User: The target is FMN dependent NADH:quinone oxidoreductase from Pseudomonadota.

Target sequence: MHILHIDCSPRRESHSRALSAAIVERLLEVAPGASIRRRDLGTQPLPHAVADYAIALSTPATLAAPPKGSLDVSEMLIQELEAADAIVIGTPMHNYTIPSSLKAWVDQVLRVGRTMKSTSAGKVGMLRDRPVFIGVASGGVFSGERANQPDFLTPYLSLALNSIGLKTLQFLPLQATAFLDHDQAASARGKALAAIDLTVMEERRNGGSRKAHRRPSAGPHHPLPALAGA

Starting minibinder: MTVADLLDKFNSGELKKDPEAMAQAQKLYEKYQDAKFGGLSEADRQRRYEELAKEFGAASVEELLGSIDTMAINAPG

This is the structural model for those sequences.
């Protein structure tokens, strides 16, 4: 089993990194032999789309014969996704949505003809489904009865990931982090992790076959809310 | 400690390293949330914001609320 672990915060020490690390630890409890591939978009940022990448994607002819090297970063990132059996994304909320570092990754992996295809019935994702766990850290409150800022992260990232075929999504919010001390943040992470549905790991590990007799013994068996549709 | 002091420490990364400042920031945020979501009339909510601005040395309710929003929205997460 291969786990792709993506972090997006520009800081080495951040709430989103602590949350994603804790999610990975929970996955290793149910898949102790899993290997971890790290993709750190915060400390090793991707380039924003450049002219050669845009040219490569502009027509069927340029896509068939792209500028040399123009798709190398995109292809590498897509191959990381294809090799993964599960994905963990740690992301801060920046200005109501995903940070620019994660958007650069989205721009590189959403590709018509490679990860999405157009059909008469609409656009279809080309990747096989695999569980994606998204730890979201925000300085304020963006969900629940005391939300005082909108959430444009969850619906956007759900749409983007769904468009390439990744449909088994769990969002784990860590909120009000600007106003939590170290111990309070750790407690809030524990509460977020208690809601995680780890049975999706068993289904993916076993080629989608569900083992009805294997349950997480420690937490509630309900997933985090899926994308609230736009 | 004033809201300006808290915001300066937030922007410099020193807030989480100062337990007294962190406790003041938490107190500020809790009182703000209680006022905003406590079912108050608009007039009573405005009065609570004015009291909170005085408590944290803000020049105005606008400065108080703007500082809270800056910390909440711009936090690096």
């Amino acid at each position: 089993m291969h786990i792709l672990h993506i972090d997006c915060s520009p800081r080495r020490e951040s709430h989103s990194r602590a949350l994603s690390a804790a999610i990975v630890e929970r996955l290793l409890e149910v898949a102790p032999g899993a290997s971890i591939r790290r993709r750190d978009l915060g400390t090793q940022p991707l380039p924003h789309a450049v002219a050669d990448y845009a040219i490569a994607l502009s027509t069927p002819a340029t896509l068939a014969a792209p500028p040399k090297g123009s798709l190398d970063v995109s292809e590498m990132l897509i191959q990381e996704l294809e090799a993964a059996d599960a994905i963990v994304i740690g992301t801060p909320m920046h200005n109501y949505t995903i940070p620019s570092s994660l958007k650069a990754w989205v721009d590189q992996v959403l590709r018509v003809g490679r990860t999405m295809k157009s059909t008469s019935a609409g656009k279809v994702g080309m990747l096989r489904d695999r569980p994606v766990f998204i730890g979201v850290a925000s300085g304020g409150v963006f969900s629940g009865e005391r939300a005082n800022q909108p959430d444009f992260l969850t619906p956007y990232l759900s749409l983007a990931l769904n468009s390439i075929g990744l449909k088994t999504l769990q969002f784990l919010p860590l909120q009000a982090t600007a106003f939590l001390d170290h111990d309070q943040a750790a407690s809030a992470r524990g509460k977020a992790l208690a809601a995680i549905d780890l049975t999706v790991m068993e289904e993916r590990r076993n080629g989608g076959s569900r083992k009805a007799h294997r349950r997480p013994s420690a937490g509630p068996h309900h997933p985090l809310p899926a994308l609230a549709g736009a | 400690m004033t809201v300006a002091d808290l915001l300066d420490k937030f922007n410099s990364g020193e807030l989480k390293k100062d337990p007294e400042a962190m406790a003041q920031a938490q107190k500020l945020y809790e009182k703000y949330q209680d006022a905003k979501f406590g079912g108050l009339s608009e007039a009573d909510r405005q009065r609570r914001y004015e009291e909170l601005a005085k408590e944290f040395g803000a020049a105005s309710v606008e400065e108080l609320l703007g500082s809270i929003d800056t910390m909440a929205i711009n936090a690096p997460g």

Advisor: Every structure and shift in binding described here is a computational prediction, not an experimental observation.

User: What does Lys16→Trp do in the binder?

Advisor: Lys16, in a loop, hydrogen-bonds to the target's His15 and the backbone of its Thr177 and Leu180. The design comes out level with the start, which remains the running best. Tryptophan finds no lasting contact, suggesting that those bonds contribute little.

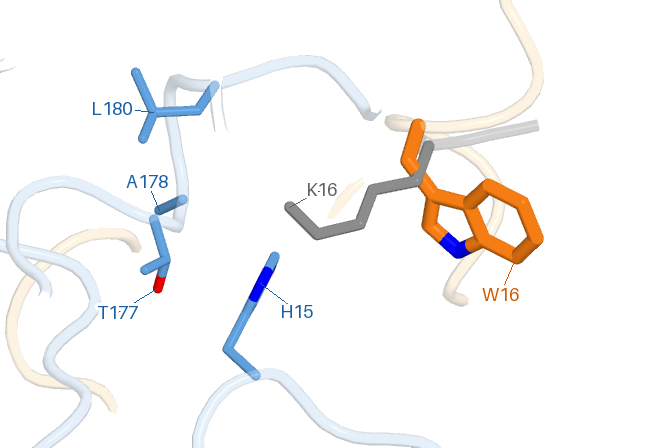
Lys16→Trp is shown with the old side chain gray, the new one orange, and target His15, Thr177 and Leu180 blue. These views use one predicted model apiece and draw its polar contacts as dashes; the description keeps to bonds found in a majority of the models.

User: What about Tyr29→Phe?

Advisor: Tyr29, on the binder's second helix, rests against target Val141 and Phe179. This design comes out ahead in the prediction and becomes the running best. Phenylalanine keeps both contacts, while nearby binder residues rearrange theirs around target Arg146, Ala147 and Asn148. This greasy patch probably suits a ring with no hydroxyl to bury.

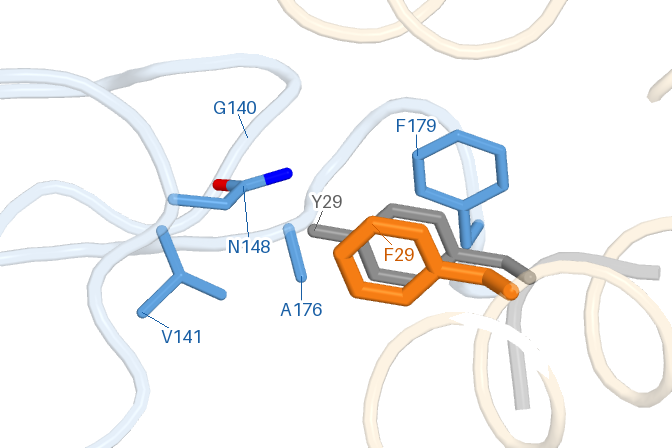
Tyr29→Phe is shown with target Val141, Ala176 and Phe179.

User: And Leu15→Ile + Asp34→Met?

Advisor: The binder's loop residue Leu15 grazes target Ala178, and Asp34, on the second helix, forms a salt bridge with target Arg146. The pair comes out behind the running best. Isoleucine has no stable contact, and methionine only brushes Arg146. Losing the charge pairing is a plausible cause, though either change could contribute.

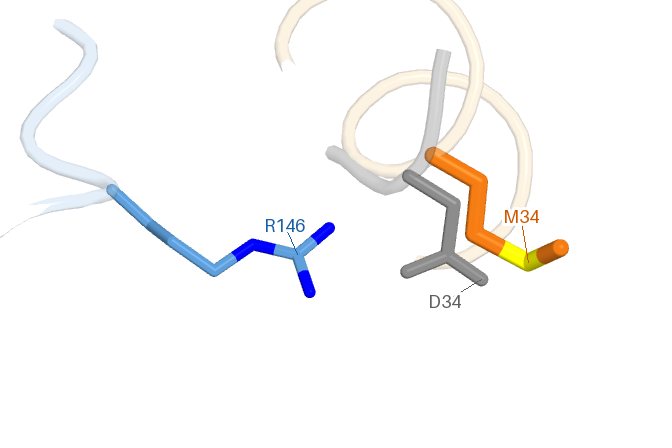
Asp34→Met is shown beside target Arg146.

User: How does Asp34→Glu fare?

Advisor: This alters the same salt bridge partner of target Arg146, and the prediction puts it behind. Glutamate keeps the negative charge but hardly touches the arginine. The bridge seems to depend on aspartate's shorter reach as well as its charge.

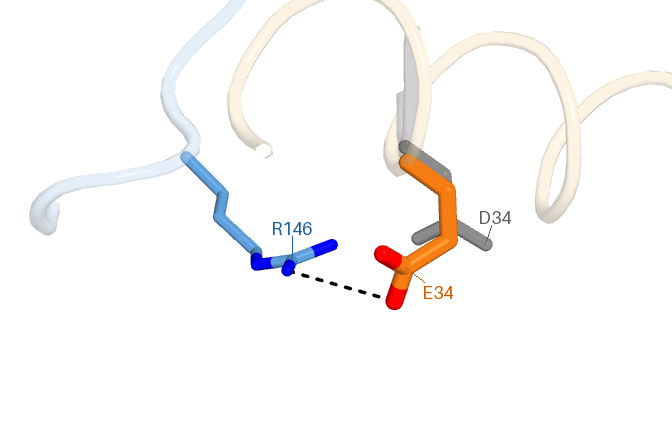
Asp34→Glu is shown beside target Arg146.

User: What happens with Phe29→Ile + Gln33→Val?

Advisor: Binder Phe29 lies against target Val141 and Phe179, while Gln33, a helical turn along, touches and hydrogen-bonds to target Arg146. The design comes out far behind, with no reliable placement on the target. Both replacements are shorter and branch near the backbone, which could hurt packing and the helix, but their effects cannot be separated.

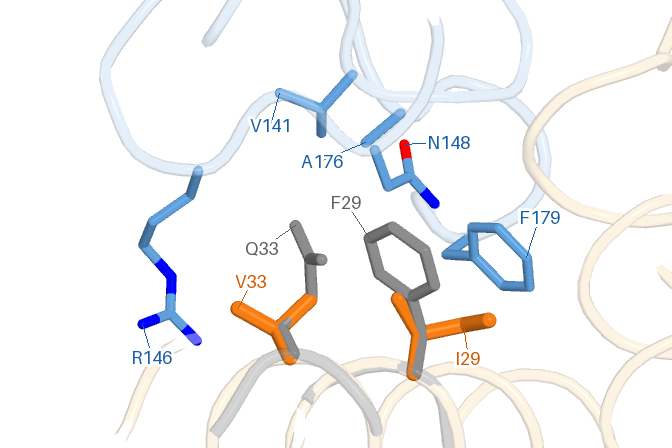
Phe29→Ile + Gln33→Val is overlaid on the earlier design's pose, near target Val141, Arg146 and Phe179.

User: And Gln33→Tyr?

Advisor: The binder's glutamine bonds to the backbone of target Arg146. Replacing it leaves the design far behind in the prediction. The binding arrangement is too uncertain to yield contacts, but a bulky, rigid ring may be unable to reproduce glutamine's fit against this target loop.

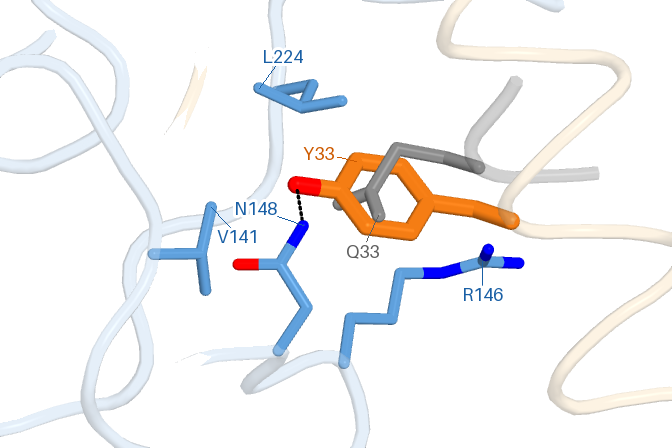
Gln33→Tyr is shown with target Val141, Arg146 and Asn148.

User: What does Leu15→Phe + Phe29→Leu give?

Advisor: Binder Leu15 lightly touches target Ala178, and Phe29 covers target Val141 and Phe179. Together the changes come out far behind, and no dependable complex emerges. Leucine is hydrophobic but lacks a flat aromatic face, which may matter at position 29, although the change at 15 could share the blame.

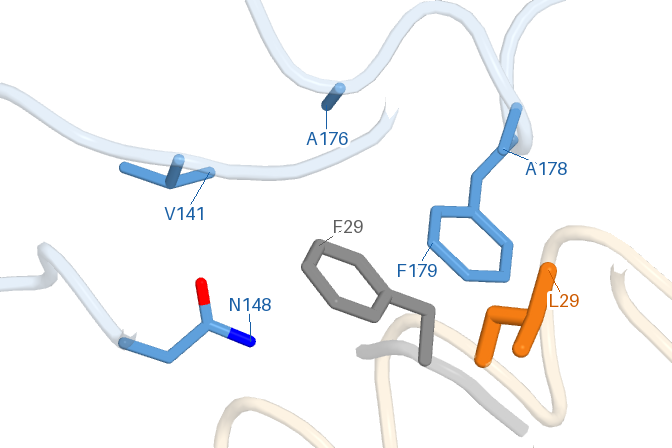
Phe29→Leu is overlaid on the earlier design's pose, near target Val141, Ala176 and Phe179.

User: What about Phe29→Val alone?

Advisor: Here only the ring against target Val141 and Phe179 is replaced. The prediction places the design far behind, without settling on how it docks. Valine is probably too short to span the patch, and it also favors helices less.

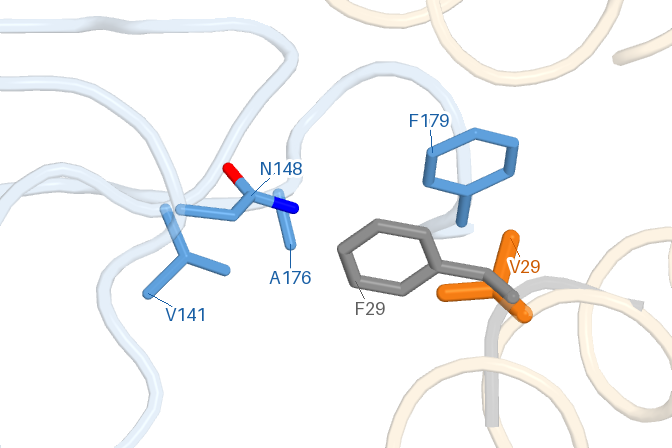
Phe29→Val is shown with target Val141, Ala176 and Phe179.

User: And Phe29→Lys?

Advisor: The ring's partners, target Val141 and Phe179, are both nonpolar. This design also comes out far behind, with no trustworthy bound structure. Lysine has length, but it likely brings a flexible, charged chain to a place where shedding water is costly.

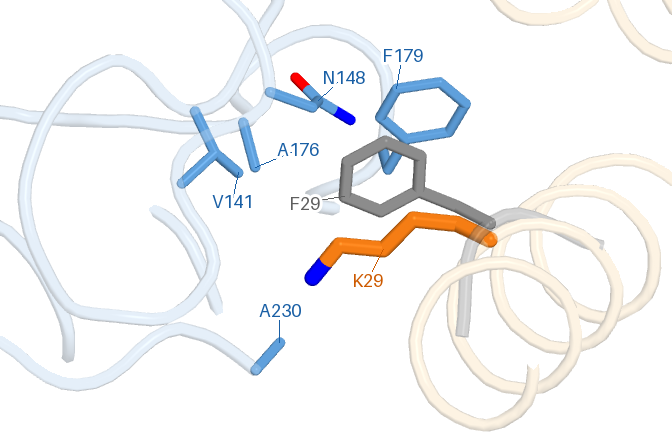
Phe29→Lys is shown with target Val141, Asn148 and Phe179.

User: How about Phe29→Arg?

Advisor: The same packing against target Val141 and Phe179 is at stake. Arginine comes out far behind, so the running best still carries only Tyr29→Phe. The binder's position is again unresolved. Arginine's tip is flat but charged, which suggests that flatness alone cannot stand in for a nonpolar ring.

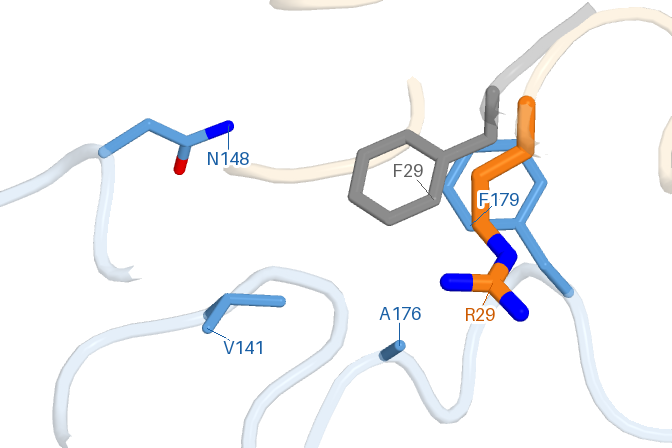
Phe29→Arg is shown with target Val141, Ala176 and Phe179.

User: What comes of Gln33→Leu + Ile73→Gln?

Advisor: Binder Gln33 hydrogen-bonds to target Arg146, and Ile73, on the fourth helix, leans on target Tyr96. The pair falls behind in the prediction. Leucine still touches Arg146 but without the hydrogen bonds, while the new glutamine trades packing on Tyr96 for a hydrogen bond. Either swap between polar and nonpolar chemistry could be responsible.

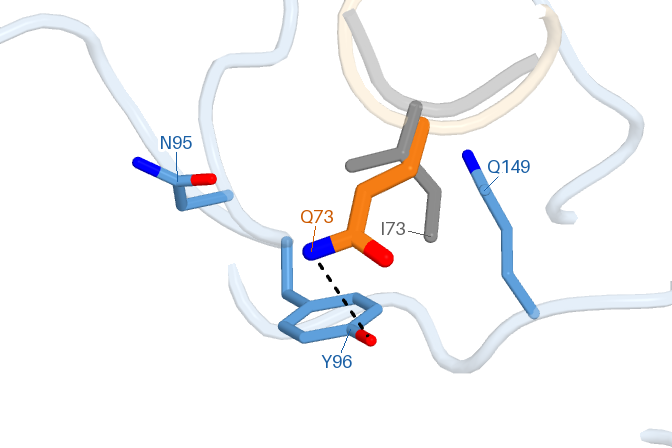
Ile73→Gln is shown with target Asn95, Tyr96 and Gln149.

User: And Phe10→Tyr + Phe37→Trp?

Advisor: Phe10, on the binder's first helix, skims target Ala178, and Phe37, on the second, lies over target Arg146, Ala147 and Asn148. The result is about even, so neither change is kept. Tyrosine sits more fully against Ala178, and tryptophan hydrogen-bonds to Asn148 and the Arg146 backbone. Binder Lys16 and Gln26 each lose a bond to the target's backbone, perhaps offsetting those gains.

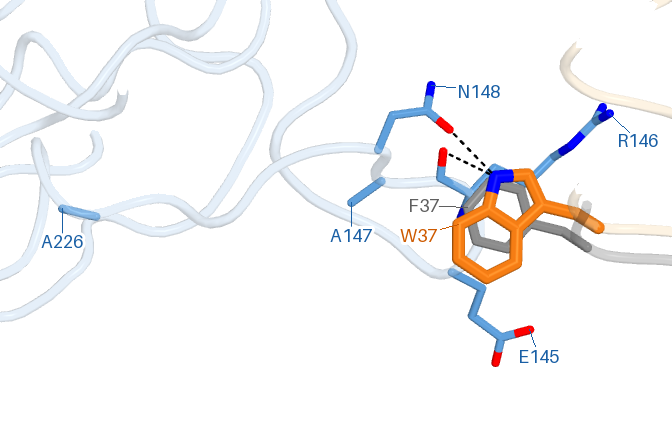
Phe37→Trp is shown with target Arg146, Ala147 and Asn148.

User: What does Ala75→Glu do?

Advisor: Ala75, in the binder's tail, touches target Ala178. Glutamate comes out ahead in the prediction and joins the running best. It reaches target Gly139 and Thr177 as well as Ala178, although binder Gln26 loses its bond to the backbone of target Phe179. No salt bridge appears, so the benefit may lie in covering more surface.

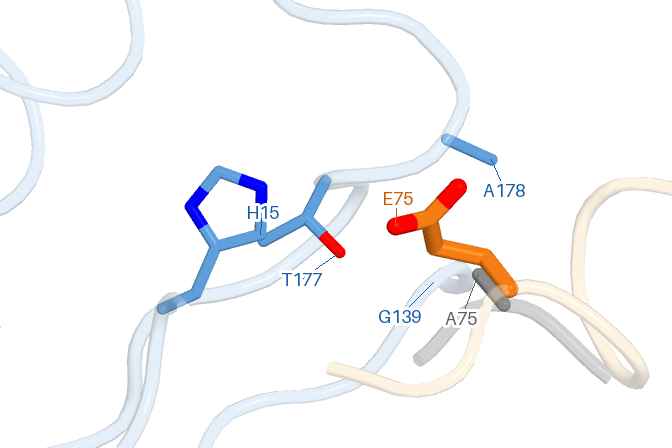
Ala75→Glu is shown with target Gly139, Thr177 and Ala178.

User: What about Glu75→Ser + Gly77→Asp?

Advisor: Binder Glu75 has those three contacts, and the terminal Gly77 bonds backbone to backbone with target His15 and Ser16. This design comes out behind. Serine only grazes target Met93, His94 and Gly139, while aspartate rests against target Ser14 and His15 without the backbone bonds. The tail probably loses grip through one or both changes.

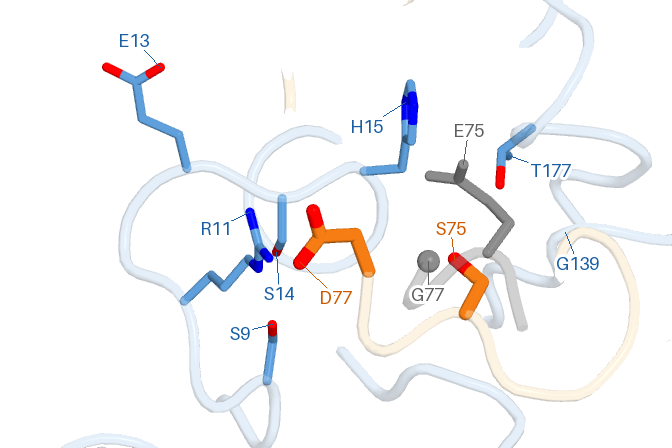
Glu75→Ser + Gly77→Asp is shown with target Ser14, His15, Gly139 and Thr177.

User: How does Phe37→Trp fare by itself?

Advisor: Binder Phe37 contacts target Arg146, Ala147 and Asn148. Alone, the change comes out behind the running best. Tryptophan touches Arg146 and bonds to its backbone, but gives up the other two contacts, and binder Lys36 stops packing against Asn148. The lost packing may outweigh the added hydrogen bonding.

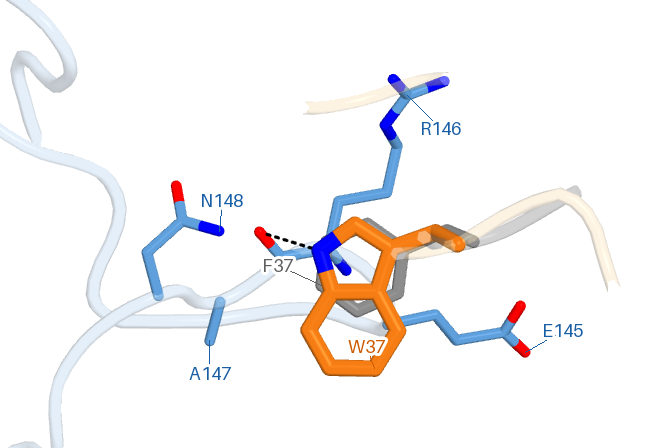
Phe37→Trp is shown beside the target loop from Glu145 to Asn148.

User: And Met22→Lys?

Advisor: Met22, on the binder's second helix, nestles against target Phe179, Leu180 and Asp181. The prediction has lysine behind. It keeps those contacts and bonds to the backbone of target Ala178, but binder Lys16 loses its two bonds to the target's backbone. Since Lys16 appears dispensable, the cost of partly burying a charge may be the better explanation.

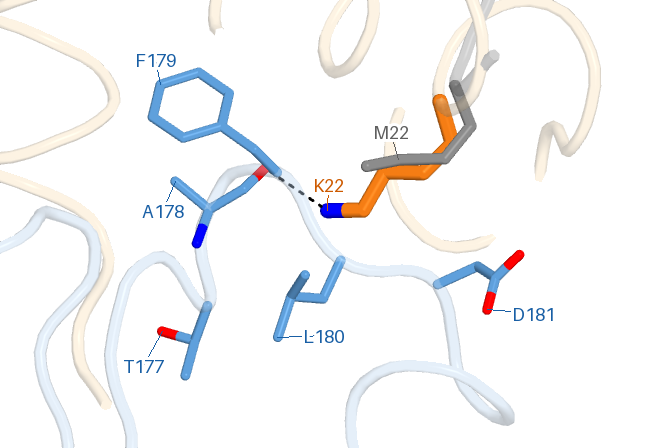
Met22→Lys is shown with target Ala178, Phe179, Leu180 and Asp181.

User: What happens with Gln26→Ser + Gly77→Asn?

Advisor: Gln26, on the binder's second helix, hydrogen-bonds to target Gln184, and Gly77 holds the backbone of target His15 and Ser16. The pair comes out ahead, and both are carried forward. Serine bonds to the backbone of target Phe179. Asparagine preserves glycine's backbone bonds, fits against target Pro92, Ala137 and Ser138, and hydrogen-bonds to target Thr177 and the Ala137 backbone. Filling this site with a neutral amide looks useful, though neither change is tested alone.

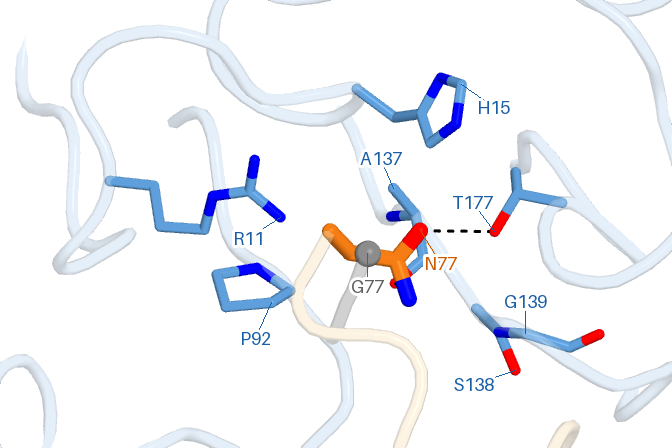
Gly77→Asn is shown with target His15, Pro92, Ala137, Ser138 and Thr177.

User: And Phe37→Trp + Ile73→Phe?

Advisor: In the running best, Phe37 touches target Arg146 and Asn148, and Ile73 touches target Tyr96. This design comes out ahead in the prediction and takes over. Tryptophan lies against target Arg146 and Ala147 and bonds to Asn148 and the Arg146 backbone, while binder Lys36 gains a bond to Asn148. Phenylalanine spreads across target Asn95 and Tyr96. That wider packing may matter, since tryptophan alone falls behind, but the surrounding design differs too, so the credit remains uncertain.

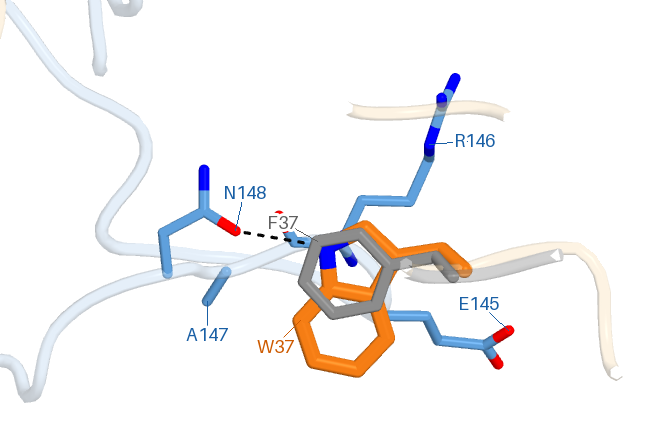
Phe37→Trp is shown with target Glu145, Arg146, Ala147 and Asn148.

User: Which design is best overall?

Advisor: It carries Gln26→Ser + Phe29 in place of Tyr29 + Phe37→Trp + Ile73→Phe + Ala75→Glu + Gly77→Asn. It comes out far ahead of the start in the prediction, with a confidently modelled interface.

Final sequence: MTVADLLDKFNSGELKKDPEAMAQASKLFEKYQDAKWGGLSEADRQRRYEELAKEFGAASVEELLGSIDTMAFNEPN

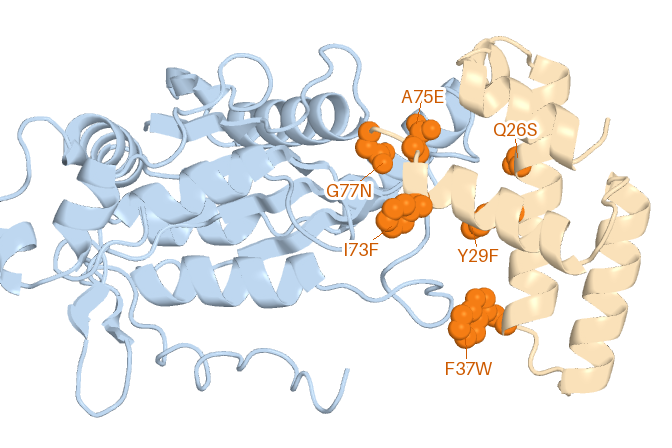
The whole final complex is shown with the target pale blue, the binder pale orange, and side chains that differ from the start as orange spheres.

User: What does this target want from a binder?

Advisor: The predictions favor a binder that meets the target's loops with its second helix, fourth helix and tail. The clearest preference is an aromatic ring at binder position 29, phenylalanine over tyrosine, against target Val141 and Phe179. Nearby, they favor methionine over lysine at 22. Facing target Arg146, they favor glutamine at 33 for hydrogen bonding and aspartate at 34 for the salt bridge.

In the binder's tail, they favor glutamate at 75, long enough to reach target Gly139 and Thr177. Other preferences are supported only as pairs: asparagine at 77, keeping its backbone bonds to target His15 and Ser16, with a small polar serine at 26; and phenylalanine at 73, against target Asn95 and Tyr96, with tryptophan at 37.

The predictions argue against small or charged side chains at binder position 29, tyrosine at 33, a longer acid at 34, and tryptophan at 37 as a lone change. They also suggest caution about gaining a hydrogen bond at the expense of existing packing.